# Tuning a nanobody against DinB

Target, damage-inducible protein DinB from Planctomycetota: MDSITLIRETHCWMRWLTGRTLDAASALPDADFRREFPIGSGSVHGTLTHLLGAERIWMNAIHGNATAVMASTEEFPSIDSIRNGWPVIRGAWDTYLSQLTDDECSRVIMRVRDGKEVRQLVRDIVVQLPTHALYHNAQMSFMFRQMGHSLPDSSWILWRREQLAQTK

Starting nanobody: QVKLEESGGGLVQAGGSLRLSCAASGRTSSIILTGWFRQTPGKERELVAAISSRRGATHYADSVKGRFTISRDNAKSTVYLQMNSLKPEDTAVYYCAALLKKNMRAYWGPGTQVTVSS

Modelled complex:
Amino acid sequence: MDSITLIRETHCWMRWLTGRTLDAASALPDADFRREFPIGSGSVHGTLTHLLGAERIWMNAIHGNATAVMASTEEFPSIDSIRNGWPVIRGAWDTYLSQLTDDECSRVIMRVRDGKEVRQLVRDIVVQLPTHALYHNAQMSFMFRQMGHSLPDSSWILWRREQLAQTK
Amino acid sequence: QVKLEESGGGLVQAGGSLRLSCAASGRTSSIILTGWFRQTPGKERELVAAISSRRGATHYADSVKGRFTISRDNAKSTVYLQMNSLKPEDTAVYYCAALLKKNMRAYWGPGTQVTVSS
Repeated sequence: MDSITLIRETHCWMRWLTGRTLDAASALPDADFRREFPIGSGSVHGTLTHLLGAERIWMNAIHGNATAVMASTEEFPSIDSIRNGWPVIRGAWDTYLSQLTDDECSRVIMRVRDGKEVRQLVRDIVVQLPTHALYHNAQMSFMFRQMGHSLPDSSWILWRREQLAQTK
Repeated sequence: QVKLEESGGGLVQAGGSLRLSCAASGRTSSIILTGWFRQTPGKERELVAAISSRRGATHYADSVKGRFTISRDNAKSTVYLQMNSLKPEDTAVYYCAALLKKNMRAYWGPGTQVTVSS
């Protein structure tokens, strides 16, 4: 499996992982969805909004938009608003990744963070998204357990086992 | 500001065809991607097909590959979805969405119903 194919596979895994978490979050009472914890973006609501927002921010960066604004819970006040808003961003990512090349992976993106110019490779951005999603999914797993719920096992190895079983 | 309006929905028999149109007006030059999405009651909107503005790159959901074709007419600022070999499972409200370069802001059309009878 070449690196671009592996990158695409990790994004497919990310979609499966976050999709299962979205399903579990949809089943929460609204109070539990919004409950604050001393970790991550504060709540399941805040953390899912942050994940959507990160996918949007990085797609803006890929397209050279320096004025991008992070998604807020005011923009996405409910689980339904998150579920309805995410697919178009992911459509943009799917279209972009289908055309990804080694040359594009080596492209440098210039951004300004805290008044400083920052250089970022496209390769690092496309790897950041699935790793970032797993990081925050672990924080949400903690939140679910504190509320007496659980998230399904959405590990990379389980997803790979399911994919290999489908190809036999 | 971008405004989208879908047309071409309706009732069709299984095996039939429909062509959906998404007409864009306003600041259409800022659109980087136009997509067709569909939604059944109680489920989230899912991507059906997308086309990029820069290179015309296309992407399709696996469930529609080989049956649906997305295309664009830049002179009319219109994106089309040709839907062939329609199945009852394709029954949904179909939405057009445009993603703008500035802040990746999404604009949605009001949707058009497609109903495929067996």

The site is mostly helical. The nanobody's CDR loops and framework cover DinB's surface from R83 to Q99, along with a neighboring patch around R56, M59, N60 and H63. Numbering runs sequentially along each chain rather than following an antibody scheme. Nothing here is measured: all structures and binding effects are computed predictions.

## 1. A106→S

Does A106→S in CDR3 strengthen binding to DinB? Yes, predicted binding is much stronger. Serine rests against target V88, as alanine does. Elsewhere, binder A97 reaches that valine, binder N103 gains a backbone hydrogen bond to target R56, and binder L33 replaces L47 against target G91. These shifts suggest a subtle reseating, but hardly explain so large a gain. This candidate becomes the working design.

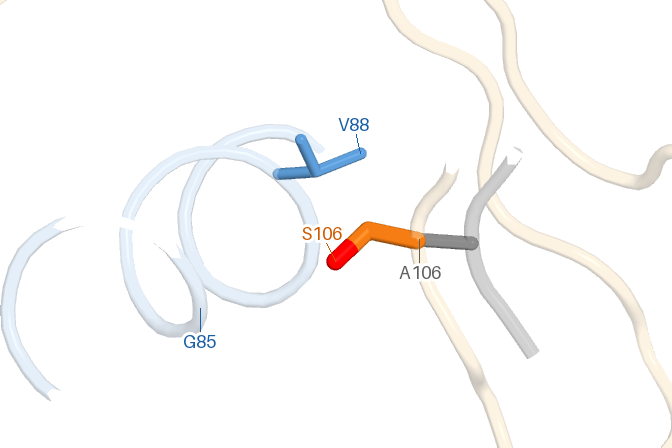
A106→S beside target G85 and V88, with the old side chain gray, the new one orange and target residues blue. The close-ups each come from a single predicted structure, whose polar contacts are dashed; the text follows the consensus of the predictions, so the two can differ.

## 2. S52→D, A97→V and N103→G

Up, down or flat: how do S52→D in CDR2 and A97→V and N103→G in CDR3 affect predicted binding? Sharply down. In the working design, S52 grazes target T95, A97 meets target V88, and N103 hydrogen-bonds to target R56 and V69. The candidate has no reliable placement, and no single mutation can be blamed. All three are dropped.

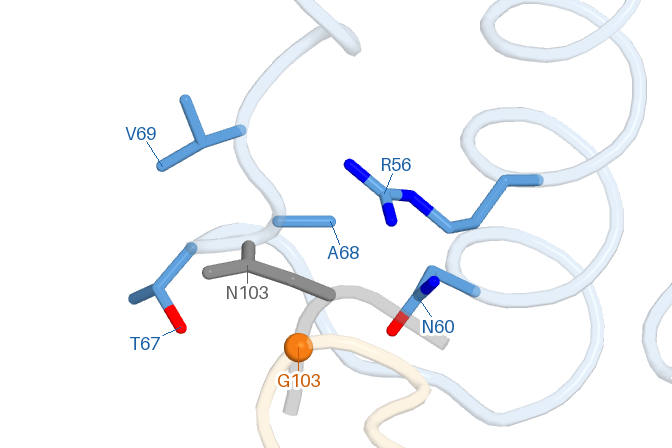
N103→G with target R56, N60, T67, A68 and V69.

## 3. A57→S

If A57→S in CDR2 is the only change, does binding stay the same? No, it is predicted to fall steeply. Alanine sits against target Q99, whereas serine only brushes Q99 and T95. Binder R105 also loses its salt bridge to target E75. A nonpolar side chain may seat this loop better, and alanine stays.

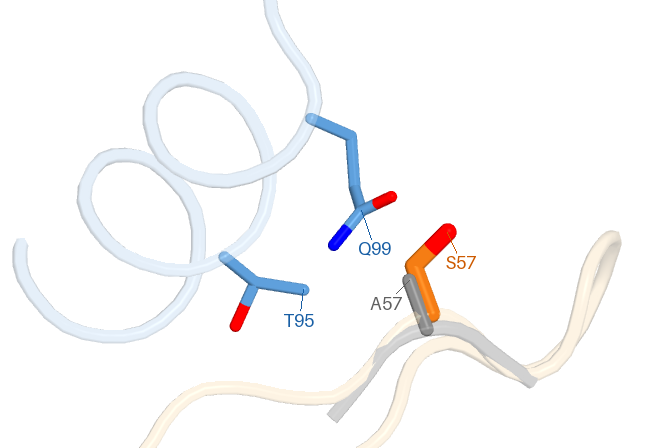
A57→S near target T95 and Q99.

## 4. I32→L, A57→I and K102→E

What are I32→L, A57→I and K102→E, one in each CDR, likely to do to binding? The prediction is that they enhance it. L32 keeps the contact with target H63, and the larger I57 spans target T95 as well as Q99. Where K102 skims target N65, E102 makes a backbone hydrogen bond to target T67.

Binder K101 also gains a backbone bond to target N60, while binder N103 loses its hydrogen bonds and L33 leaves target G91. Credit cannot be divided among the mutations, and all three join the working design.

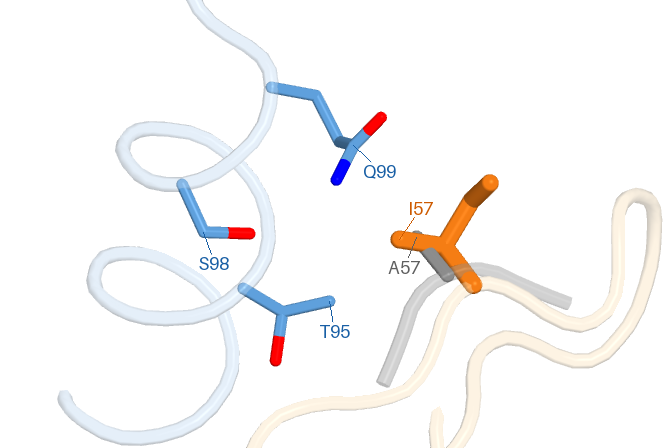
A57→I with target T95, S98 and Q99.

## 5. R105→W

Does R105→W in CDR3 strengthen binding? No, predicted binding gets far weaker. Arginine forms a salt bridge with target E75, despite lying near the positive target R56. With tryptophan, no dependable complex emerges, plausibly because a bulky neutral ring cannot replace that charge pairing. Arginine stays.

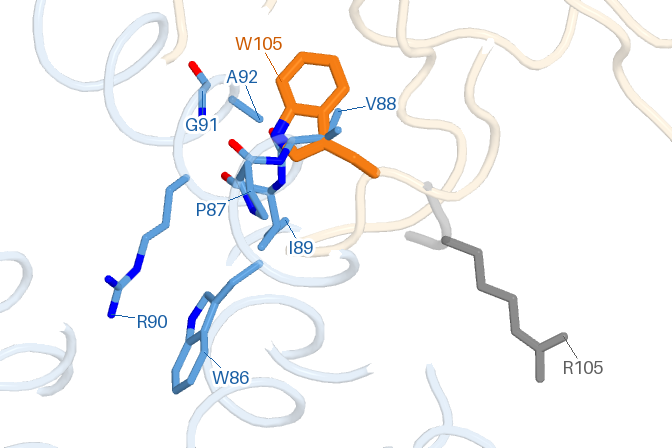
R105→W laid onto the earlier design's pose, with target residues W86 through A92.

## 6. M104→Q

Up, down or flat: where does M104→Q in CDR3 send predicted binding? Far down. Methionine lies against target R56, M59 and N60, while the glutamine candidate finds no convincing position. Glutamine has similar reach, but its polar amide probably tolerates burial less well. The working design keeps methionine.

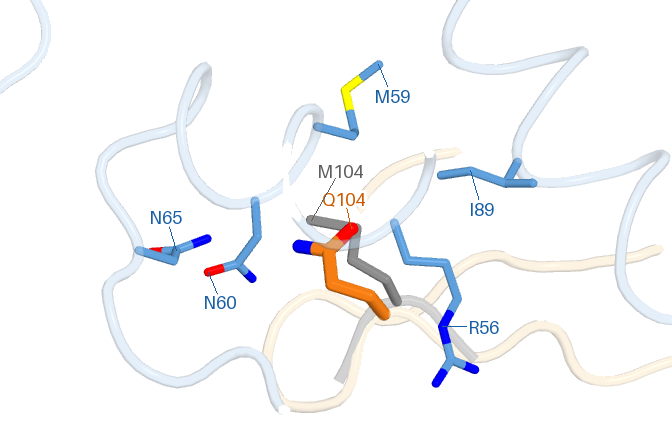
M104→Q overlaid on the earlier pose, with target R56, M59, N60, N65 and I89.

## 7. R54→I

With R54→I in CDR2 as the only difference, does binding remain the same? No, it is predicted to increase. Arginine has no lasting contact with DinB, whereas isoleucine leans on target H63, and binder M104 now reaches target A68 too. The benefit need not come from those contacts, since simply removing a long, charged side chain could account for it. The mutation is carried forward.

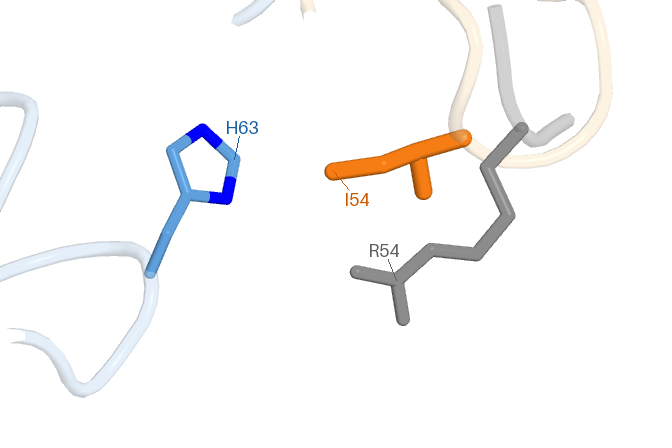
R54→I beside target H63.

## 8. R105→F

What is R105→F in CDR3 likely to do to binding? It is expected to diminish it greatly. Phenylalanine lies against target R56 but gives up the salt bridge to target E75. Other contacts rearrange, with binder I54 leaving target H63 and binder L99 leaving target I89. Aromatic packing seems a poor trade for the charge pair, so arginine remains.

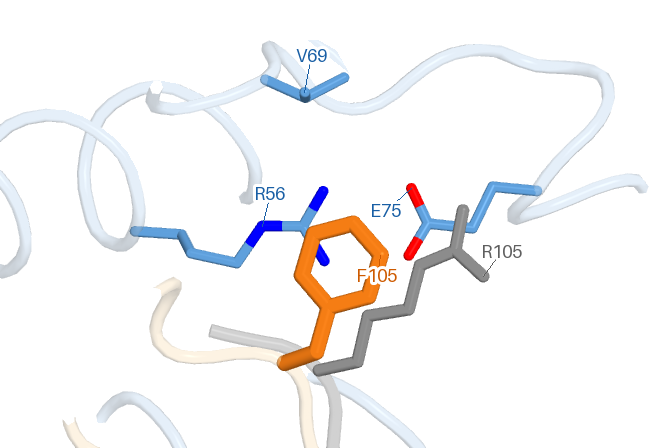
R105→F with target R56, V69 and E75.

## 9. L33→R, I57→V and S106→E

Do L33→R, I57→V and S106→E, one per CDR, strengthen binding? No, modelled binding is much weaker. In the working design, L33 covers target G91, A92 and T95, I57 meets target Q99, and S106 touches target V88. The candidate cannot be placed with confidence and is discarded. New charges facing a largely nonpolar surface are a plausible cause, though none is tested alone.

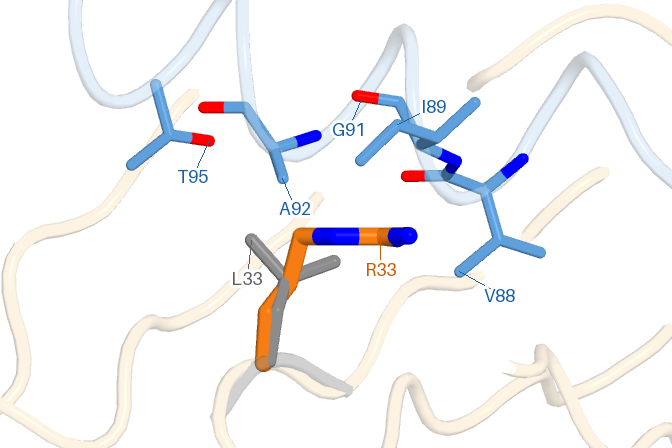
L33→R superimposed on the earlier pose, with target V88, I89, G91, A92 and T95.

## 10. L33→Q

Up, down or flat: how does L33→Q in CDR1 affect computed binding? Down, by a wide margin. Leucine fits over the small target residues G91, A92 and T95, and with glutamine the binding arrangement becomes uncertain. This shallow patch appears to need a hydrophobic partner. Leucine is retained.

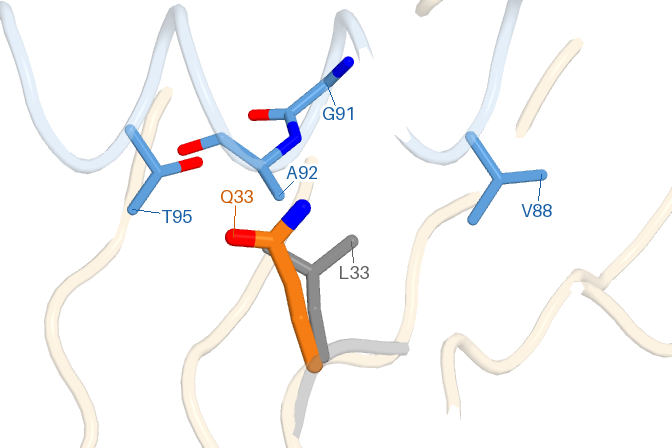
L33→Q laid onto the earlier pose, with target V88, G91, A92 and T95.

## 11. L32→A

If only L32→A in CDR1 is introduced, does binding hold steady? No, it is predicted to drop heavily. Leucine reaches target M59 and H63, while alanine makes no persistent contact. Binder I54 also leaves target H63, and backbone bonds from binder K101 and E102 switch from target N60 and T67 to N65. Leucine's bulk may help position the neighboring loops, and it stays.

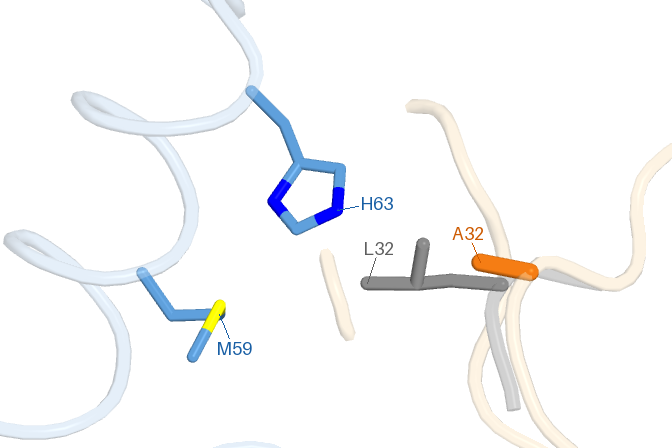
L32→A beside target M59 and H63.

## 12. E102→Q

What is E102→Q in CDR3 likely to do to binding? Next to nothing, by the prediction. Both residues make backbone hydrogen bonds with target T67 and A68, and glutamine's added bond to T67 brings no evident benefit. The backbone seems to matter more here than the charge. The working design keeps glutamate.

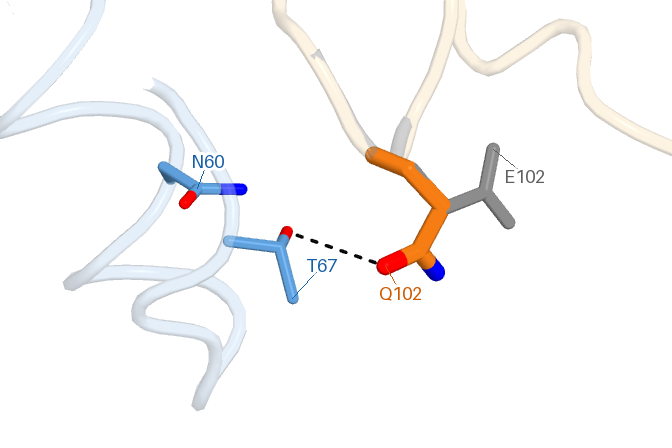
E102→Q with target N60 and T67.

## 13. L99→F

Does L99→F in CDR3 tighten binding? No, predicted binding weakens severely. Leucine nestles against target V88 and I89, but phenylalanine yields no trustworthy complex. Both are hydrophobic, so the likely problem is the larger, rigid ring in a snug space. The mutation is dropped.

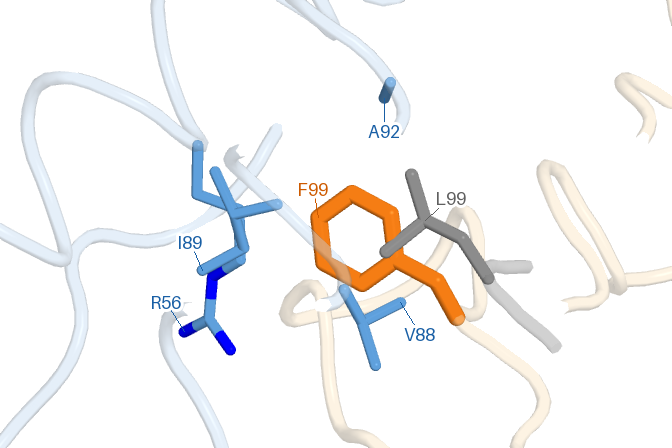
L99→F overlaid on the earlier pose, with target R56, V88, I89 and A92.

## 14. I54→S

Up, down or flat: how does predicted binding respond to I54→S in CDR2? Flat. Serine gives up the contact with target H63 at little apparent cost. This suggests that the earlier gain at this position owes more to removing arginine than to isoleucine's packing. With no improvement, isoleucine stays.

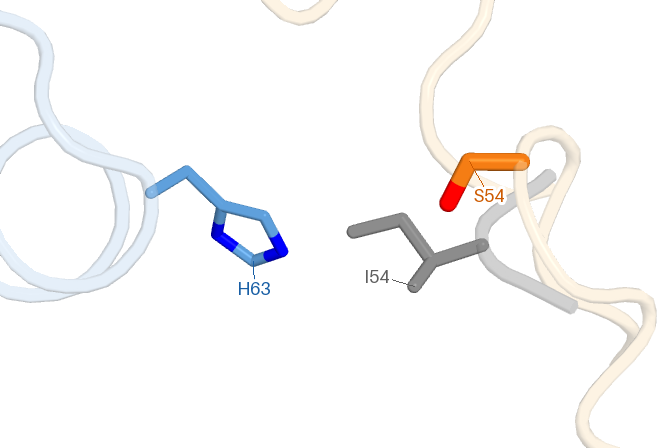
I54→S near target H63.

## 15. K101→R

If K101→R in CDR3 is the sole difference, does binding remain the same? Yes, it is predicted to stay about level. Either residue makes a backbone hydrogen bond to target N60. Preserving both that bond and the positive charge probably explains the tolerance. Lysine is kept.

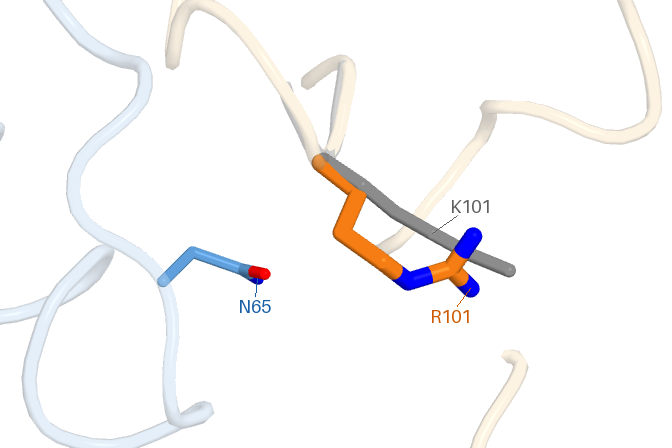
K101→R beside target N65.

## 16. L32→A, S52→H and R105→N

What are L32→A, S52→H and R105→N, across the three CDRs, likely to do to binding? They are predicted to diminish it greatly. A32 loses hold of target M59 and H63, while H52 trades a faint touch on target T95 for one on H63. N105 hydrogen-bonds to target R56 but lacks the bridge to target E75. L32→A is very costly alone and could suffice to explain the loss. The candidate is set aside.

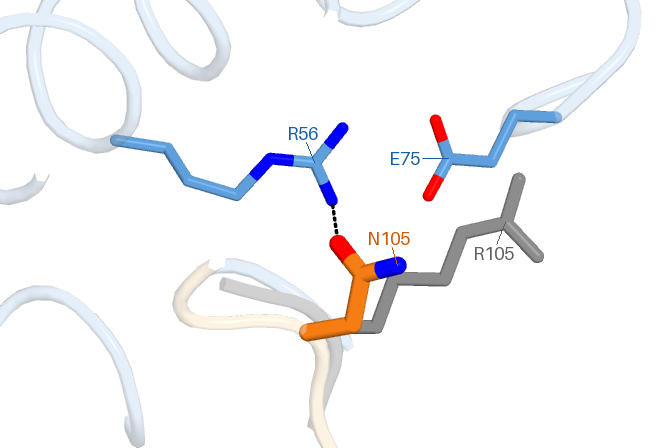
R105→N with target R56 and E75.

## What DinB wants from a binder

The best design is candidate 7, which carries I32→L, R54→I, A57→I, K102→E and A106→S and is predicted to bind far better than the start.

Its sequence: QVKLEESGGGLVQAGGSLRLSCAASGRTSSILLTGWFRQTPGKERELVAAISSIRGITHYADSVKGRFTISRDNAKSTVYLQMNSLKPEDTAVYYCAALLKENMRSYWGPGTQVTVSS

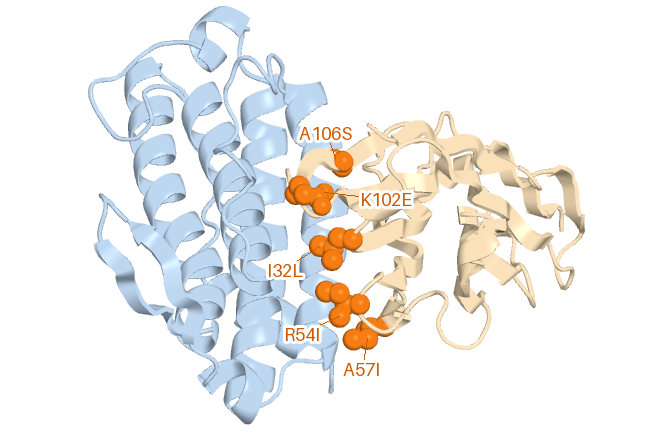
The final complex, with DinB pale blue, the nanobody pale orange and side chains that differ from the start as orange spheres.

The predictions favor closely fitted hydrophobic side chains: binder L32 against target M59 and H63, L33 over target G91, A92 and T95, L99 against target V88 and I89, and M104 beside target R56, M59 and N60. They also favor arginine at binder 105, paired with target E75, and serine over alanine at 106. In the framework, F37 and W108 cover target P87 and V88, and E44 pairs with target R83, though no candidate tests these.

Binder positions 101 and 102 bond through the backbone and tolerate conservative swaps, while 54 accepts isoleucine or serine. The predictions argue against arginine at 54, serine at 57, polar glutamine at 33 or 104, a short side chain at 32, a bulky ring at 99, and giving up the positive charge at 105.